Side-chain swaps in a minibinder against a Flavobacterium lipocalin-like protein

The target is a lipocalin-like protein from Flavobacterium.

Target sequence: MKKTILVITATTALFFASCADKTNKTEGEATSVESTQAEPEKAAEPEEATIVGTWKLSDIDLGMEAPKGKEQALEDMKKKMIAETVYTFNADGTMTFKNPMVPETPATYTQEDSKIIITDNKTKKAETISVEELTAEKLVLSSEQGGRKAVMTFSK

Starting binder sequence: DLIDEYEERILELLFEELKEALAEEGGGPPISAEELREEIRAFFEIAKQFFRAFFLLGAGAVDEEERRRLRKRFRRFMLEVLRKELRQ

This is the structural model for those sequences.
Amino acid sequence: MKKTILVITATTALFFASCADKTNKTEGEATSVESTQAEPEKAAEPEEATIVGTWKLSDIDLGMEAPKGKEQALEDMKKKMIAETVYTFNADGTMTFKNPMVPETPATYTQEDSKIIITDNKTKKAETISVEELTAEKLVLSSEQGGRKAVMTFSK
Amino acid sequence: DLIDEYEERILELLFEELKEALAEEGGGPPISAEELREEIRAFFEIAKQFFRAFFLLGAGAVDEEERRRLRKRFRRFMLEVLRKELRQ
């Protein structure tokens, strides 16, 4: 049995630092353009499509095939995770999560477009999770570790 | 992570507890001790993948009592599944 080290931080990637300062002087006649700000087009997304709320796990795909003869074991564990896993995201940037292996645990989170960064309040460790889908009643999250992508589907 | 750090101890406790549970249900384990250890390890690897999937970076447990409690919950999760699978 190999010793498993799970020291995988999220693939925090790569920011793009755009500090390219180019002193390039181009003479040109520029016409001042007035700002025409009639009214911003309301992008129209209803406020119901928010991560804030309490979400119950409804499905999970571990990105693995069950080892031969262990298909039922995988299914039984999956059923238990579905039955008992809840994530709650609060509007103030706090959250809690729990599952069959972990009692209700507080954390904090931030959102960056299609990603959520969850930070453990005590250890200060952070995990970056991708948001694959968000509607008023459906949240699909994914995480990738060790070349394997897990996809978790939640509902309200 | 918490589970990886204590892997061998968890596996040994699971083996002893499962042997006792199967003996109490009558007949004991249906397979050899070596085969039972292999089954437990296979289930452990699957359970670890669920653990990894759900952002469990140590679960906020910084003192030994909380870590012990979390290991116990993980072990109970596995025992529930293993007992069901081995009875079939």

All structures here, and all verdicts on whether a swap strengthens, weakens or maintains binding, come from computation rather than measurement.

1. The first variant makes the swap F55Y in the loop between binder helices 2 and 3, where the phenylalanine rests against target F97, I118 and E127. The swap is predicted to improve binding, and this variant becomes the running best. The binder shifts on the target: Y55 now meets target V102, while binder L56 reaches target E127 and I129, and binder L57 takes over target F97. The added hydroxyl may favor a different seat for the ring, letting the neighboring leucines join the interface.

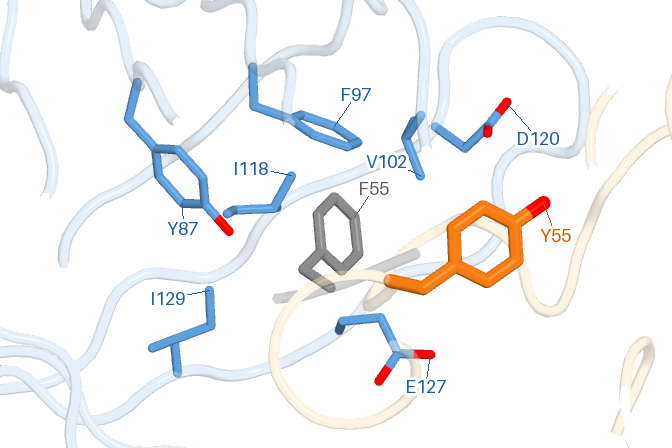
The F55Y swap, with the old side chain in gray, the new one in orange, and target residues including F97, V102, I118 and E127 in blue. In every panel, a dashed line is a polar contact in that particular model; the text follows the consensus of the predictions, so the two can differ.

2. V81I adds one carbon to a helix 3 side chain that lies against target M77. The result is a better predicted binder, and the swap is carried forward. Isoleucine keeps the contact with M77 and extends to target D76. It probably covers a little more of the target helix while preserving the branched, nonpolar character that suits a methionine neighbor.

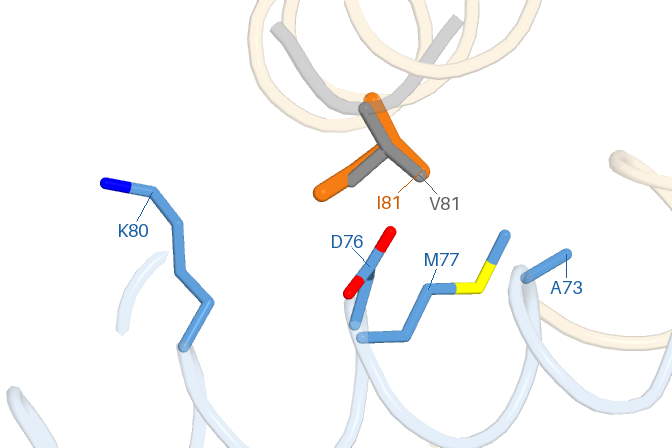
V81I beside target A73, D76, M77 and K80.

3. F51Q, F54Y and V62I are made together. In helix 2, binder F51 touches target M101, and F54 occupies a pocket formed by target L57, I60, M81, T85 and M152; in the loop, V62 meets target K122 and T123. The combination is predicted to impair binding severely, so the running best stands. No reliable pose emerges from which to read new contacts. Placing polar groups against two largely nonpolar surfaces is a plausible cost, but no single swap can be blamed.

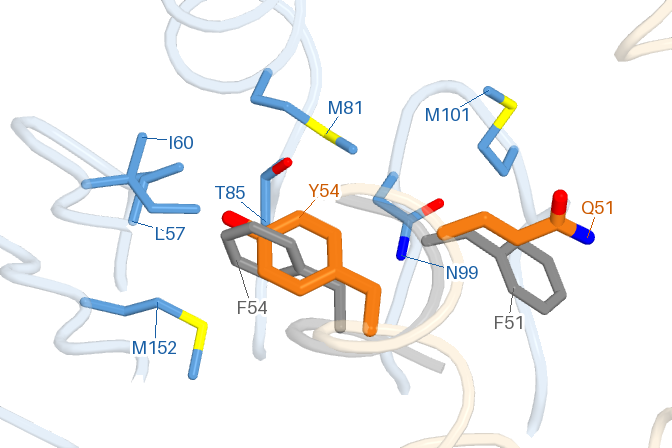
F54Y and F51Q among target residues including I60, M81, M101 and M152.

4. A59S adds a hydroxyl to a binder loop residue whose backbone forms a hydrogen bond with target D120. This variant is a poorer predicted binder and is set aside. The serine finds no lasting partner, and binder V62 loses touch with target T123. Since the original bond comes from the backbone, the new side chain presumably acts indirectly, by changing the loop's preferred shape.

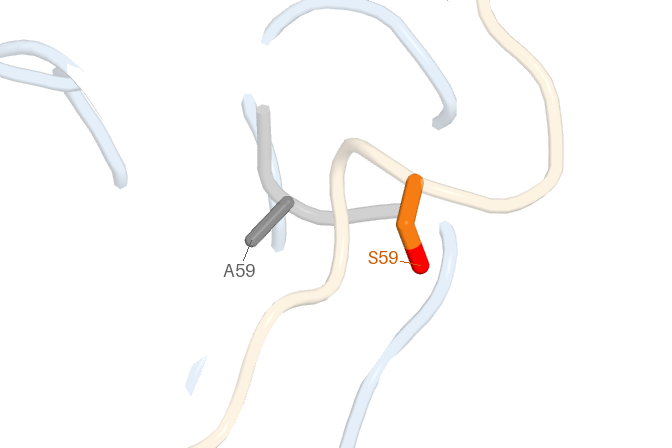
A59S, with the old binder overlaid on the new pose and no target residue near enough to draw.

5. F50L substitutes leucine for a helix 2 ring surrounded by target I60, L62, L74, M77, K78 and M81. Predicted binding is greatly impaired, and the running best keeps its phenylalanine. Leucine reaches only target L62, M77 and M81. Nearby, binder Q49 parts from target L62 and binder F77 from target M81. Hydrophobicity alone seems insufficient here: the smaller, branched side chain cannot span the surface that the flat ring covers.

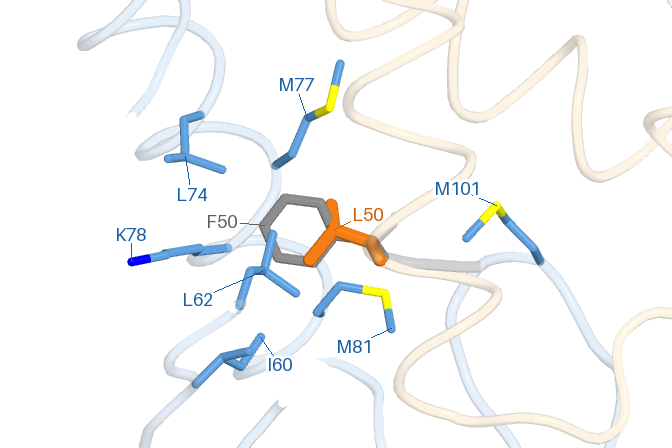
F50L amid target I60, L62, L74, M77, K78 and M81.

6. In the binder loop, L56P replaces a leucine that leans on target E127 and I129. Predicted binding is essentially unchanged, and the swap is not retained. Proline settles against target F97 and I118. Binder F51 gains target V102 and binder Y55 gains target F97, while binder V62 lets go of target T123. The loop appears to trade one set of contacts for another of similar worth.

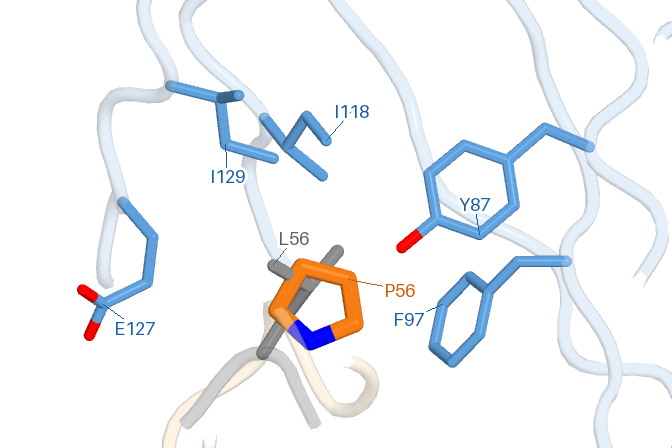
L56P with target Y87, F97, I118, E127 and I129.

7. L57K puts a positive charge at the next loop position, where the leucine of the running best touches target E127. The variant is neither a better nor a poorer predicted binder, so leucine stays. The lysine makes a backbone hydrogen bond to E127, but no salt bridge appears despite the opposite charges. The new bond may simply compensate for the lost packing.

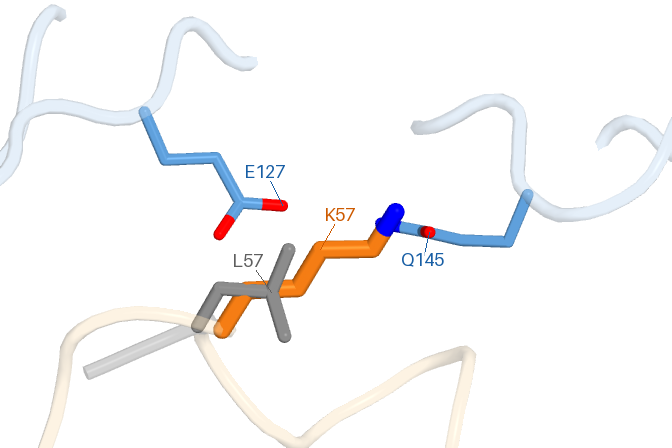
Binder swap L57K near target E127 and Q145.

8. This variant combines A42R in helix 2, V62T in the loop and E80Q in helix 3. Beforehand, A42 touches target K70, V62 lies against target K122 and T123, and E80 forms a salt bridge with target K80. It is a far poorer predicted binder and is dropped. The new residues only graze the target, R42 at P67 and K70, T62 at T123 and Q80 at K80, and the bridge from binder E66 to target K122 also disappears. Adding a positive charge and removing a negative one probably suits these lysines badly, although the three effects cannot be separated.

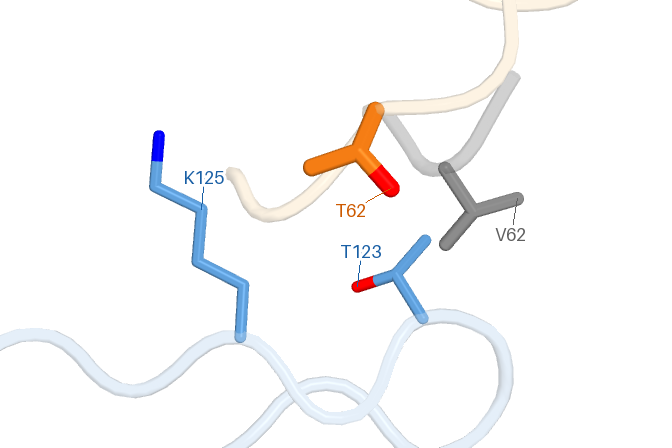
V62T near target T123 and K125, with the old binder overlaid on the new pose.

9. F54W enlarges the helix 2 ring held among target L57, I60, M81, T85 and M152. The swap is predicted to impair binding greatly and is discarded. Tryptophan keeps those neighbors and adds target N99 and F154, but the binder moves, and its A42, F77 and E85 lose target K70, M81 and Q72, respectively. The pocket seems to admit the larger ring only at the expense of the fit along both helices.

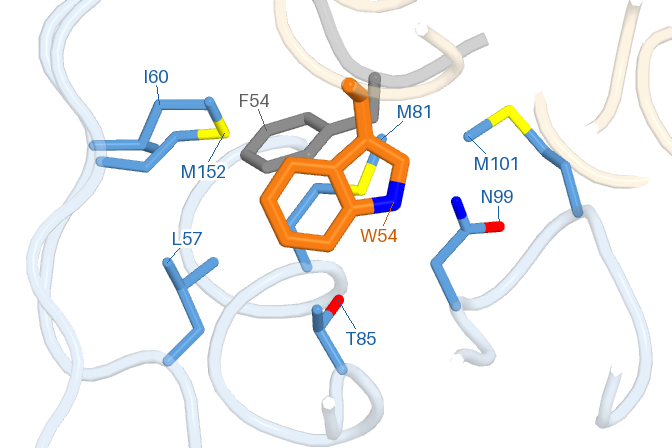
F54W among target residues including L57, I60, M81, N99 and M152.

10. F43N, F54G and G58P change two helix 2 positions and one in the loop. Binder F43 lies across target K70, A73 and M77, F54 fills the pocket just described, and G58 merely brushes target D120. Together the swaps are predicted to improve binding, and all three enter the running best. N43 retains only target M77, G54 forms a backbone hydrogen bond with target N99, and P58 lies along target K125, A126 and E127. Binder F51, Y55 and A61 gain target V102, F97 and D120, respectively, while binder V62, E66 and F77 lose their links to target T123, K122 and M81. Glycine may let the end of the helix approach the target while proline steadies the loop, but no variant tests any of these swaps alone.

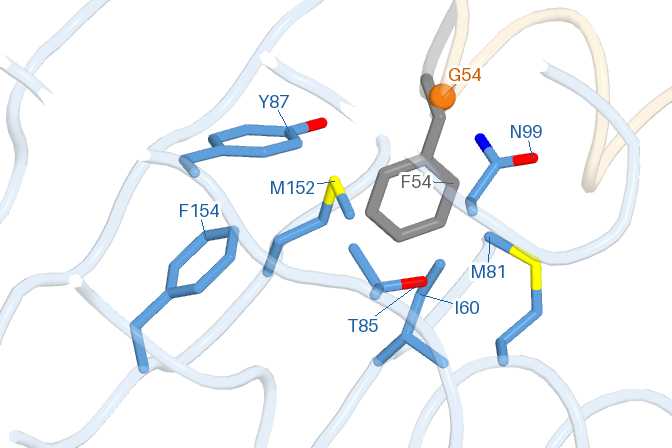
F54G with target residues including I60, M81, Y87, N99 and M152.

11. L57R replaces a binder loop leucine that now rests on target F97, I118, T119 and D120. Predicted binding holds level, and the running best is unaltered. Arginine keeps F97 and forms a salt bridge with D120, but gives up I118 and T119. Elsewhere, binder E85 gains target Q72 and binder A61 loses target T123. The ion pair probably repays about as much as the lost packing costs.

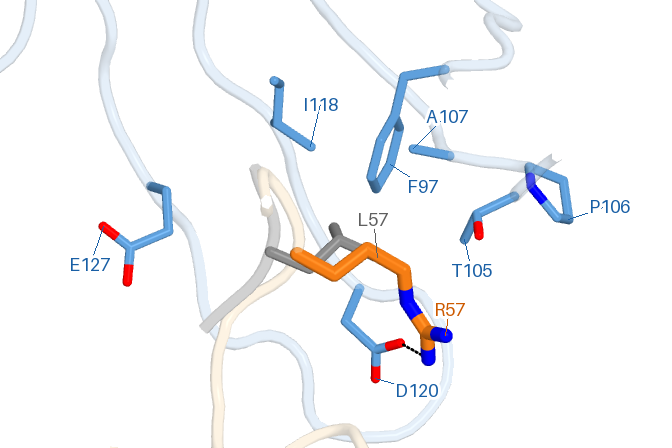
Binder swap L57R beside target residues including F97, I118 and D120.

12. A42D and G60D are now combined with L57R. In the running best, A42 touches target K70, the G60 backbone bonds to target K125, and L57 covers the target patch around F97 and D120. The variant is a comparable predicted binder and is not adopted. Each new side chain forms a salt bridge: D42 with target K70, D60 with target K125, and R57 with target D120, the arginine also touching target F97 and A107. Charged groups must shed some water to pair, which may cancel much of their attraction.

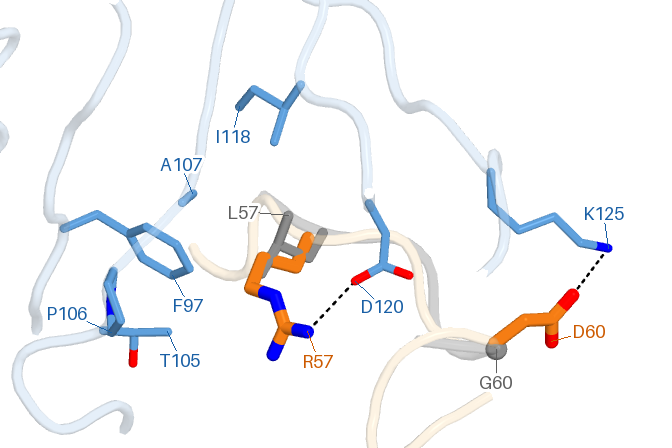
L57R and G60D with target residues including F97, A107, D120 and K125.

13. A47M, Y55M and R69V alter helix 2, the loop and helix 3, respectively. Binder A47 sits against target M77 and Y55 against target F97 and V102, whereas R69 has no persistent partner. A much poorer predicted binder results, and none of the swaps is kept. The pose changes, with M47 on target M101 and V69 still unengaged. M55 enters the pocket of target I60, T85 and M152 and makes a backbone hydrogen bond to target N99. Binder E39 and N43 gain hydrogen bonds to target K70, but binder I46, F50 and F51 lose target K70, L74 and M101, respectively. The methionines may pull helix 2 out of its seat, though the share of each swap is unknown.

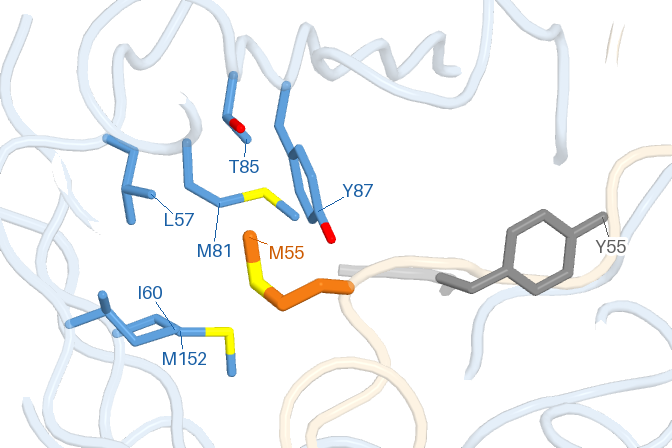
Y55M near target residues including I60, T85 and M152, with the old binder overlaid on the new pose.

14. A42D is made alone, at the helix 2 alanine that touches target K70. It leaves predicted binding about where it was, and alanine remains. The aspartate preserves the contact and adds a salt bridge to K70. Restraining a flexible lysine and partly drying both charges may consume the benefit.

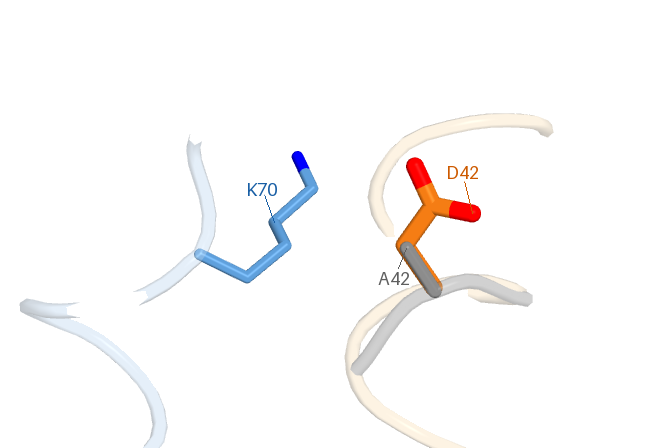
A42D next to target K70.

15. G60D is also made alone, replacing the loop glycine whose backbone bonds to target K125. The swap is predicted neither to improve nor to impair binding appreciably, and it is left out. Aspartate lies against K125 and forms a salt bridge in place of the backbone bond. Binder E85 picks up target Q72, while binder I46 loses target K70. This looks like an even exchange of one polar link for another.

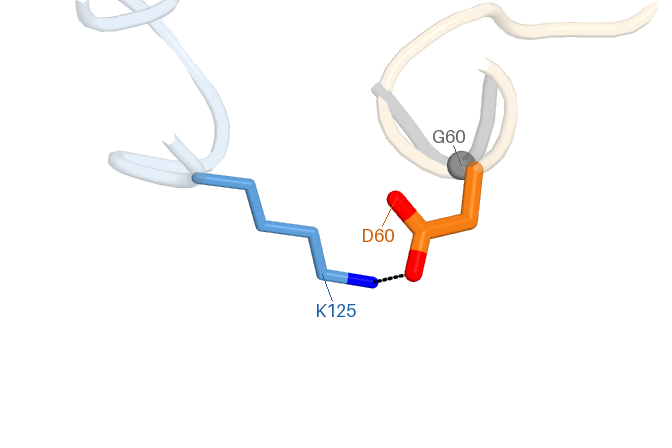
G60D next to target K125.

The best design overall is variant 10, which carries F43N, F54G, F55Y, G58P and V81I. It is a far better predicted binder than the starting design, and its interface is modelled with confidence.

Final binder sequence: DLIDEYEERILELLFEELKEALAEEGGGPPISAEELREEIRANFEIAKQFFRAGYLLPAGAVDEEERRRLRKRFRRFMLEILRKELRQ

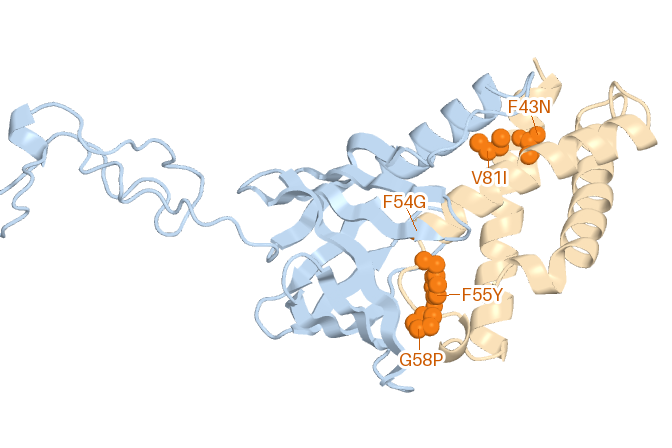
The final complex, with the target in pale blue, the binder in pale orange and the side chains that differ from the start as orange spheres.

The predictions favor a binder that presents a nonpolar face to target L74, M77, M81 and M101. Binder I46, A47, F50 and F51 supply it from helix 2, and F74, F77 and I81 from helix 3. Single swaps support phenylalanine over leucine at position 50 and isoleucine over valine at 81. In the loop, tyrosine is preferred to phenylalanine at 55, and it joins binder L56 and L57 around target F97; those two leucine positions tolerate the swaps tried. Asparagine at 43, glycine at 54 and proline at 58 are favored as a set.

Around this core, binder E39, D63 and E80 pair with target K70, K122 and K80, and binder K84 with target D76. Further salt bridges from positions 42, 57 and 60 bring no clear predicted gain. The predictions argue against leucine at 50, tryptophan at 54 and serine at 59. With less certainty about the individual swaps, they also disfavor the combinations that put polar side chains at 51 and 54, place methionines at 47 and 55, or make the binder more positive opposite the target's lysines.